The target is a HEPN domain-containing protein from Thermocladium: MVRCELEYVNAVRSKIGFDVPPIEEEGTMDEENCFAYAGIYLLGDIYVVYMKDEERVCIEEASTIDEAREVAKRFVKSIC

The starting antibody Fv, numbered sequentially along each chain: VH: EVQLQESGPSLVKPSQTLSLTCSVTGDSKSYKAMSWIRKFPGNKLEYMGYILLLGTTYYHPSLKSRISITRDTSKNQHYLQLSSVTTEDTATYYCANYYLEYWGEGTLVTVSA VL: DIVLTQSPATLSVTPGDSVSLSCRASQSVNSYLHWYQQKSHESPRLLIKYASESVSGIPSRFSGSGSGTDFTLSINSVETEDFGMYFCQQTYSDTPTFGGGTKLEIK

Modelled complex:
Amino acid sequence: MVRCELEYVNAVRSKIGFDVPPIEEEGTMDEENCFAYAGIYLLGDIYVVYMKDEERVCIEEASTIDEAREVAKRFVKSIC
Amino acid sequence: EVQLQESGPSLVKPSQTLSLTCSVTGDSKSYKAMSWIRKFPGNKLEYMGYILLLGTTYYHPSLKSRISITRDTSKNQHYLQLSSVTTEDTATYYCANYYLEYWGEGTLVTVSA
Amino acid sequence: DIVLTQSPATLSVTPGDSVSLSCRASQSVNSYLHWYQQKSHESPRLLIKYASESVSGIPSRFSGSGSGTDFTLSINSVETEDFGMYFCQQTYSDTPTFGGGTKLEIK
Repeated sequence: MVRCELEYVNAVRSKIGFDVPPIEEEGTMDEENCFAYAGIYLLGDIYVVYMKDEERVCIEEASTIDEAREVAKRFVKSIC
Repeated sequence: EVQLQESGPSLVKPSQTLSLTCSVTGDSKSYKAMSWIRKFPGNKLEYMGYILLLGTTYYHPSLKSRISITRDTSKNQHYLQLSSVTTEDTATYYCANYYLEYWGEGTLVTVSA
Repeated sequence: DIVLTQSPATLSVTPGDSVSLSCRASQSVNSYLHWYQQKSHESPRLLIKYASESVSGIPSRFSGSGSGTDFTLSINSVETEDFGMYFCQQTYSDTPTFGGGTKLEIK
């Protein structure tokens, strides 16, 4: 489930830590000003996909890295 | 193979609390996240709420004052409580996994005096 | 809440016909729209995810298309086991919602 509620997103980011780099990330900014970003983080044994576009910042949780990669790719493709 | 099964009373009186259990069998490690859906007479589906892998819950705004979704991961069970029920809560109740790929069989709950 | 409007409410067909079911969203859901089948006395079954992605074990006669606000489920050459209810569902917003359904019935 994609969650874009600000309180939830901020709580999860706080648990990850601001200085922790993503395990993997995808992003695009094409010549038509299409912006989409997805970063994958590990929080305990749960993957967290941090996603943003021009309108929203969202998180989706995943149980495996392959699932997290699908979530990230789908988000970026759905925007750009 | 994962199987989901709802259980609980089939008849509840108005003003009481409806309590249901969803039991997960098979390889259930990835099924910590779970959704609850109900189908009213007349084939209307309502997404009631869910619990995420990290344990955060979400509730449909119309139910937020009356609903509780919890789990016990050591028992592979999820729980739904809906308080202060009325006859309008008569429905078939389903649990389903995170992606709604696997649904329980559903249990009809009738709210009647 | 994002309202999903399904049309027609009922669709009567003969086996072998090809049909299209419509789902329209009150605002853009990008590609976060899914299709379910529910036959009498059965639980819902996921047919199509993310507008057009196939689901393992679902016959290839089922396909989906669309993005944004207008979505279509297509059934090529309806079979007798296909009769029942069809629902669309969005997961774009924090409050997932279902459409009102289309009943596919034998003519």

All structures and binding effects described here are computed predictions, not measurements.

Q: Heavy-chain Y99 hydrogen-bonds to and lies against target E67, while light-chain Y32 rests on target V2. What do Y99H and Y32S do together?

A: The pair is predicted to be tolerated, and the starting design remains the incumbent. H99 keeps the hydrogen bond and S32 makes no lasting contact, suggesting that neither tyrosine is essential.

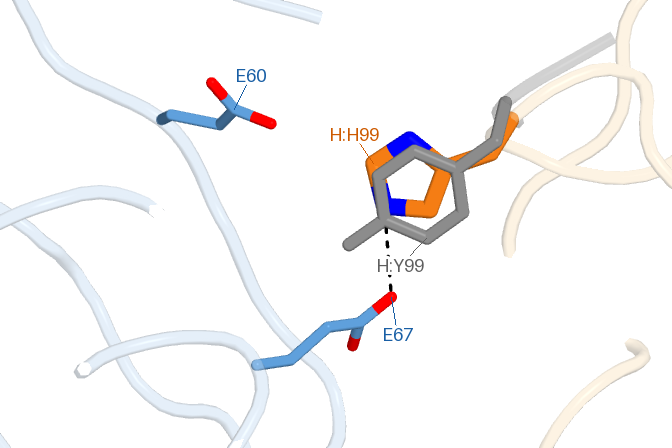
Heavy-chain Y99H near target E60 and E67, with the old side chain gray, the new one orange and target residues blue. Only one of the repeated predictions is pictured each time, with dashes for its possible hydrogen bonds; the text follows the consensus of the predictions, so the two can differ.

Q: Heavy-chain L54 nestles against target V12, L43, I46 and E61, its backbone hydrogen-bonding to E61. Light-chain T91 grazes target V2. How do L54V and T91W fare?

A: They are predicted to be severely damaging, with no reliable binding pose. Valine may be too short or tryptophan too bulky, but this round cannot separate them.

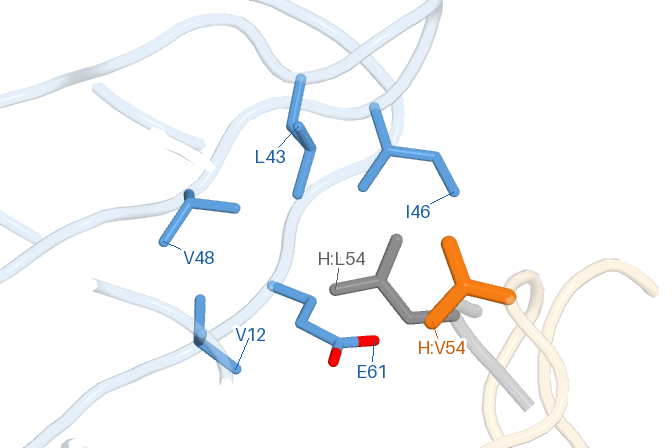
Heavy-chain L54V, overlaid on the earlier pose, with target V12, L43 and I46.

Q: What about heavy-chain L54N alone, at that same largely hydrophobic patch?

A: This edit is predicted to be highly damaging, and the complex cannot be placed with confidence. Asparagine is close to leucine in size, so its polar amide is probably the problem.

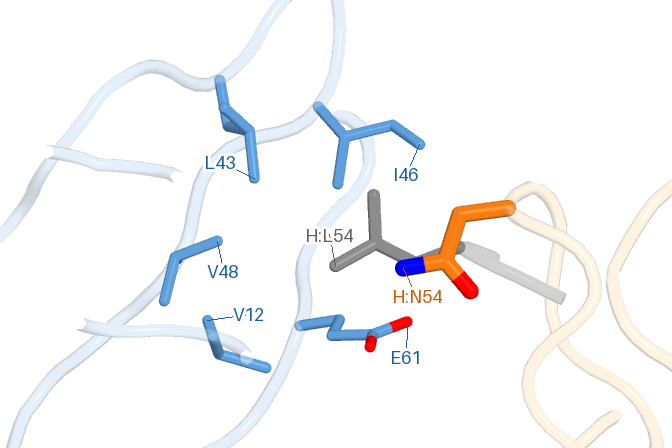
Heavy-chain L54N, overlaid on the earlier pose, with target V12, L43 and I46.

Q: Heavy-chain K32 has no persistent target contact, and light-chain Y50 lies against target R74. What follows from K32G with Y50E?

A: The combination is predicted to be very damaging, leaving no dependable pose. Glutamate could in principle pair with R74, but losing the ring may cost more, or glycine may loosen its loop.

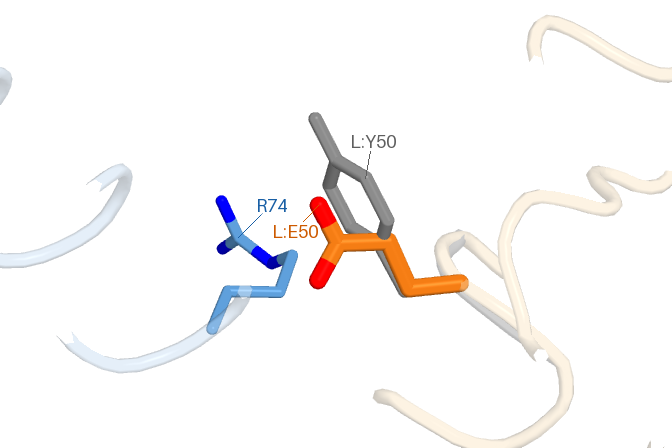
Light-chain Y50E, overlaid on the earlier pose, with target R74.

Q: Heavy-chain L52 touches target R3, Y8 and E61. What happens when L52G removes its side chain?

A: The edit is predicted to be advantageous and enters the incumbent. G52 only brushes E61, but the heavy-chain T57 backbone now hydrogen-bonds to target R3, and heavy-chain L100 meets target M1. Removing bulk may let the loop settle more comfortably.

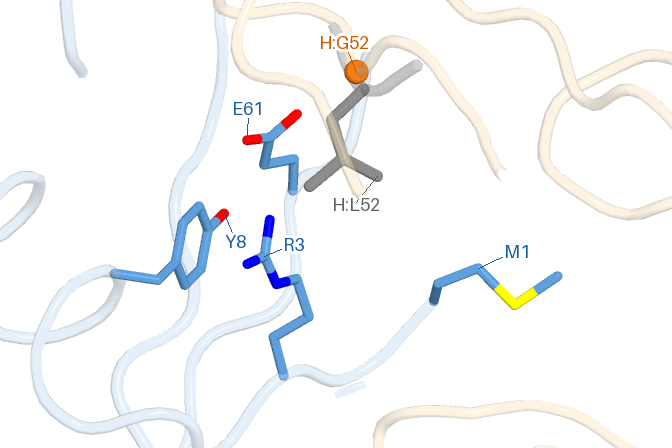
Heavy-chain L52G with target R3, Y8 and E61.

Q: In the new incumbent, heavy-chain Y99 hydrogen-bonds to the backbone of target E61. How does Y99R compare?

A: Arginine is predicted to be advantageous and is carried forward. It forms salt bridges with target E60 and E67, so a long, positive side chain appears to suit this acidic spot.

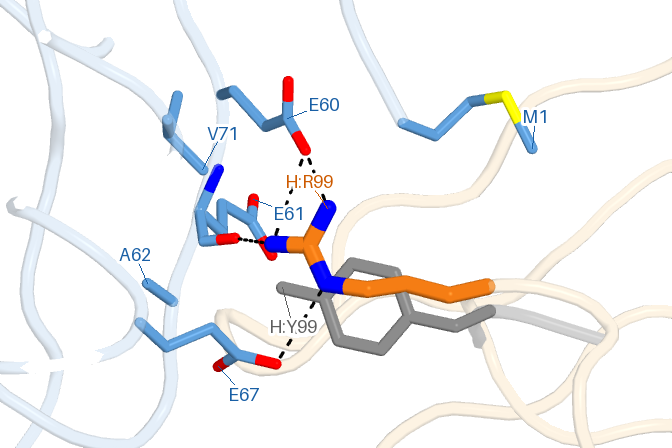
Heavy-chain Y99R with target E60, E61 and E67.

Q: Heavy-chain T56 sits against target Y8. What does T56V change?

A: The swap is predicted to be tolerated, and the incumbent stands. The similarly shaped valine keeps the contact, so threonine's hydroxyl seems dispensable.

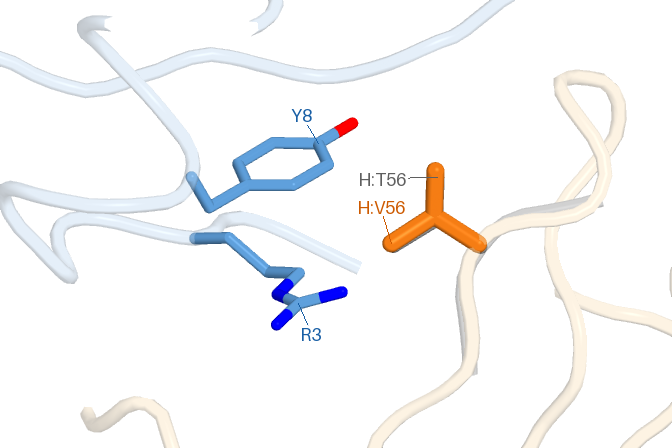
Heavy-chain T56V with target R3 and Y8.

Q: Heavy-chain L54 still contacts target L43, I46 and E61. What is the effect of L54Y?

A: Tyrosine is predicted to be strongly damaging. It touches target K15, L43 and I46 but loses the backbone hydrogen bond to E61, while light-chain K49 ends up near the like-charged target R74. The larger ring probably displaces the loop from a site that fits leucine closely.

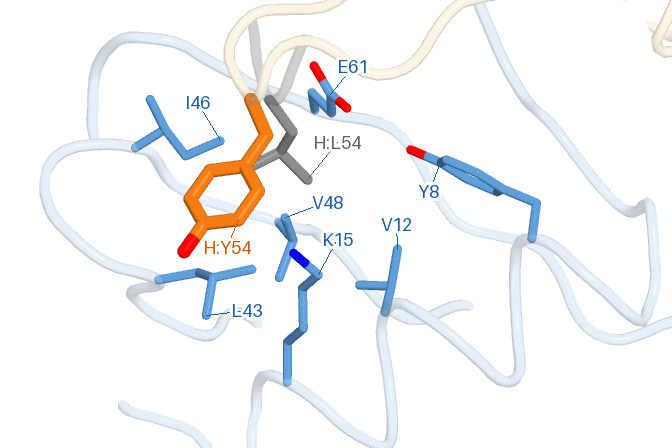
Heavy-chain L54Y with target K15, L43, I46 and E61.

Q: Heavy-chain Y98 lies against target M1 and hydrogen-bonds to its backbone, while light-chain N30 skims target S78 and I79. How do Y98Q and N30R perform?

A: Together they are predicted to be advantageous, and both join the incumbent. Q98 hydrogen-bonds to the backbone of target E61. R30 rests on S78 and I79 and forms salt bridges with target D53 and E55, despite the nearby positive charge of target R56. Heavy-chain K29 also reaches target D45. The charge pairing plausibly helps, though neither edit is tested alone.

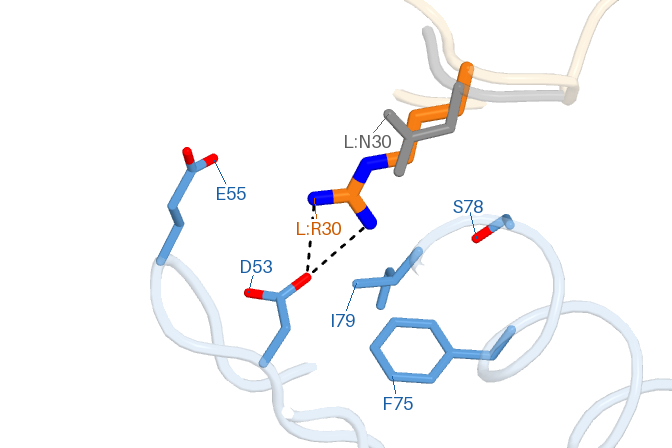
Light-chain N30R with target D53, E55, S78 and I79.

Q: Heavy-chain Y58 leans on target R3 and E5. What comes of Y58F?

A: Losing the hydroxyl is predicted to be tolerated, and the incumbent keeps tyrosine. F58 only grazes R3, and light-chain D94 also loses its R3 contact, suggesting these contacts contribute little.

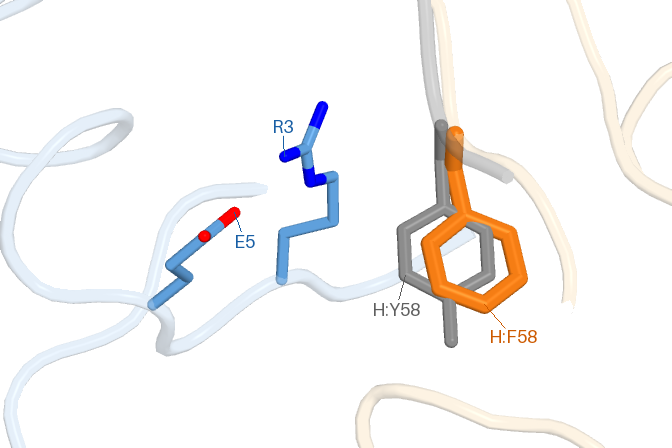
Heavy-chain Y58F with target R3 and E5.

Q: Heavy-chain G52 is in faint contact with target E61. How does G52D turn out?

A: Aspartate is predicted to be damaging. It gains a hydrogen bond to target Y8 but presses a negative charge against E61, and heavy-chain K29 leaves target D45. Since glycine also outperforms leucine, crowding may add to the repulsion.

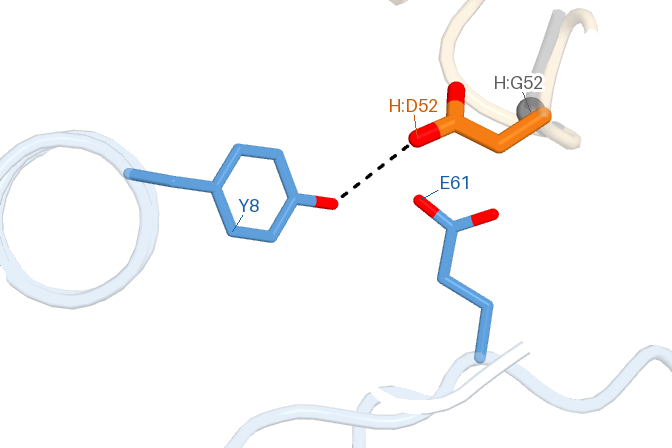
Heavy-chain G52D with target Y8 and E61.

Q: Light-chain T91 now rests on target M1. What does T91D do?

A: The edit is predicted to be tolerated, without replacing the incumbent. D91 lightly touches target M1 and V2. Heavy-chain L54 regains target V12 while light-chain D94 loses target R3, shifts that may offset each other.

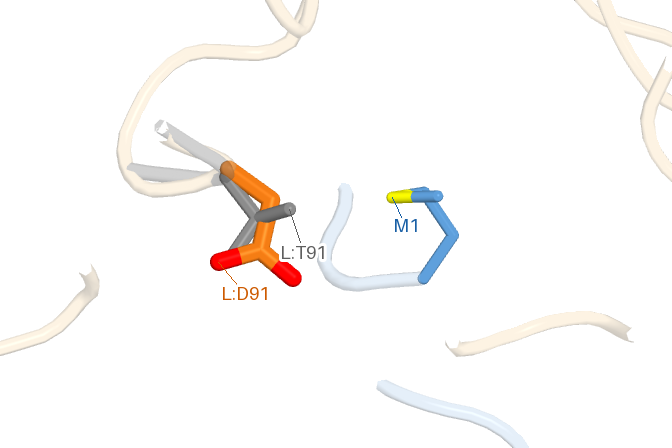
Light-chain T91D with target M1.

Q: Light-chain E53 forms a salt bridge with target R74. What about E53D?

A: The shorter acid is predicted to be tolerated, leaving the incumbent unchanged. D53 keeps the bridge and lies against R74, although heavy-chain K29 loses target D45. Either length apparently serves.

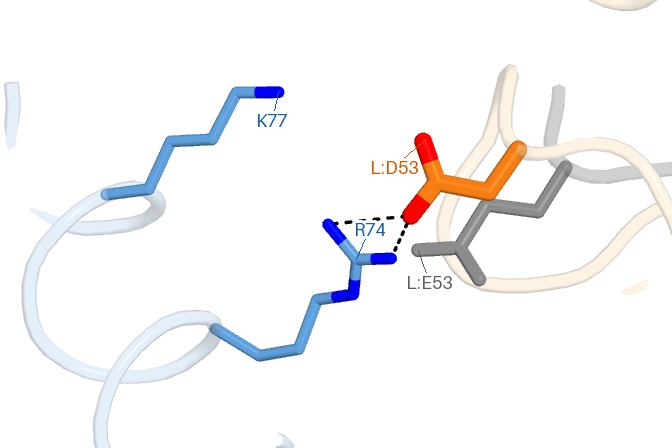
Light-chain E53D with target R74 and K77.

Q: Heavy-chain R99 pairs with target E60 and E67 and hydrogen-bonds to the target E61 backbone. How does R99N fare?

A: It is predicted to be damaging. N99 hydrogen-bonds to the target M1 backbone instead, and neighboring contacts rearrange, with heavy-chain T57 losing its bond to target R3. The lost salt bridges are the likeliest cause.

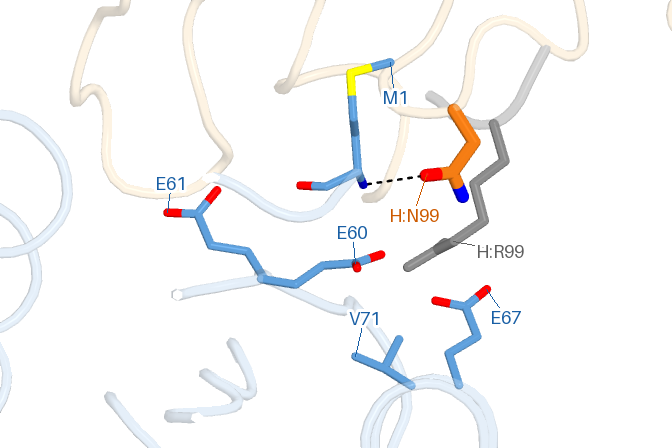
Heavy-chain R99N with target M1, E60 and E67.

Q: With heavy-chain R99 at those glutamates, light-chain D94 touches target R3, C4 and E5, hydrogen-bonding to the C4 and E5 backbone. What do R99W and D94E bring?

A: This pairing is predicted to be damaging. W99 merely lies against target E67, and E94 retains only its packing on E5. New hydrogen bonds from heavy-chain L54 and T56 to target K15 evidently do not compensate. Losing arginine fits the previous round, but D94E may share the cost.

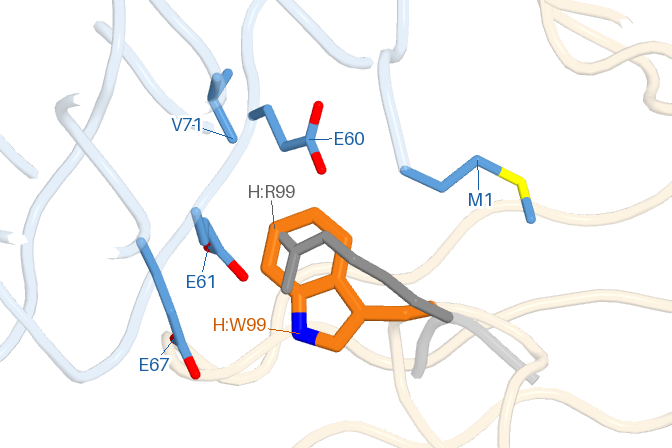
Heavy-chain R99W with target E60, E61 and E67.

The best design carries heavy-chain L52G, Y98Q and Y99R and light-chain N30R. It has a confidently modelled interface and is predicted to bind far better than the start: VH: EVQLQESGPSLVKPSQTLSLTCSVTGDSKSYKAMSWIRKFPGNKLEYMGYIGLLGTTYYHPSLKSRISITRDTSKNQHYLQLSSVTTEDTATYYCANQRLEYWGEGTLVTVSA VL: DIVLTQSPATLSVTPGDSVSLSCRASQSVRSYLHWYQQKSHESPRLLIKYASESVSGIPSRFSGSGSGTDFTLSINSVETEDFGMYFCQQTYSDTPTFGGGTKLEIK

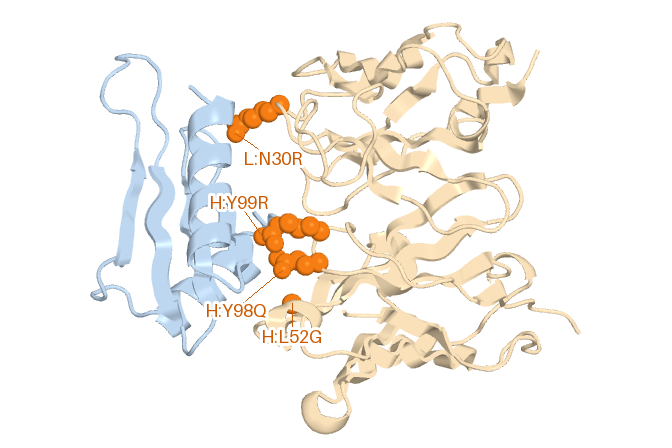
The final complex, with the target pale blue, the binder pale orange and side chains that differ from the start as orange spheres.

The predictions favor a hydrophobic anchor flanked by complementary charges. Heavy-chain 54 does best as leucine against target L43 and I46, with the backbones of heavy-chain L53 and L54 bonding to target E61. Heavy-chain 52 favors glycine, and heavy-chain 99 favors arginine reaching target E60 and E67. Light-chain R30, facing target D53 and E55, is favored in combination with heavy-chain Q98. Target R74 accepts either acid at light-chain 53, while heavy-chain 56 and 58 allow conservative swaps.

The predictions argue against polar or oversized residues at heavy-chain 54, bulk or negative charge at heavy-chain 52, and giving up the positive charge at heavy-chain 99. Light-chain Y50 and D94 are prudent to keep, although the evidence for them comes only from paired edits.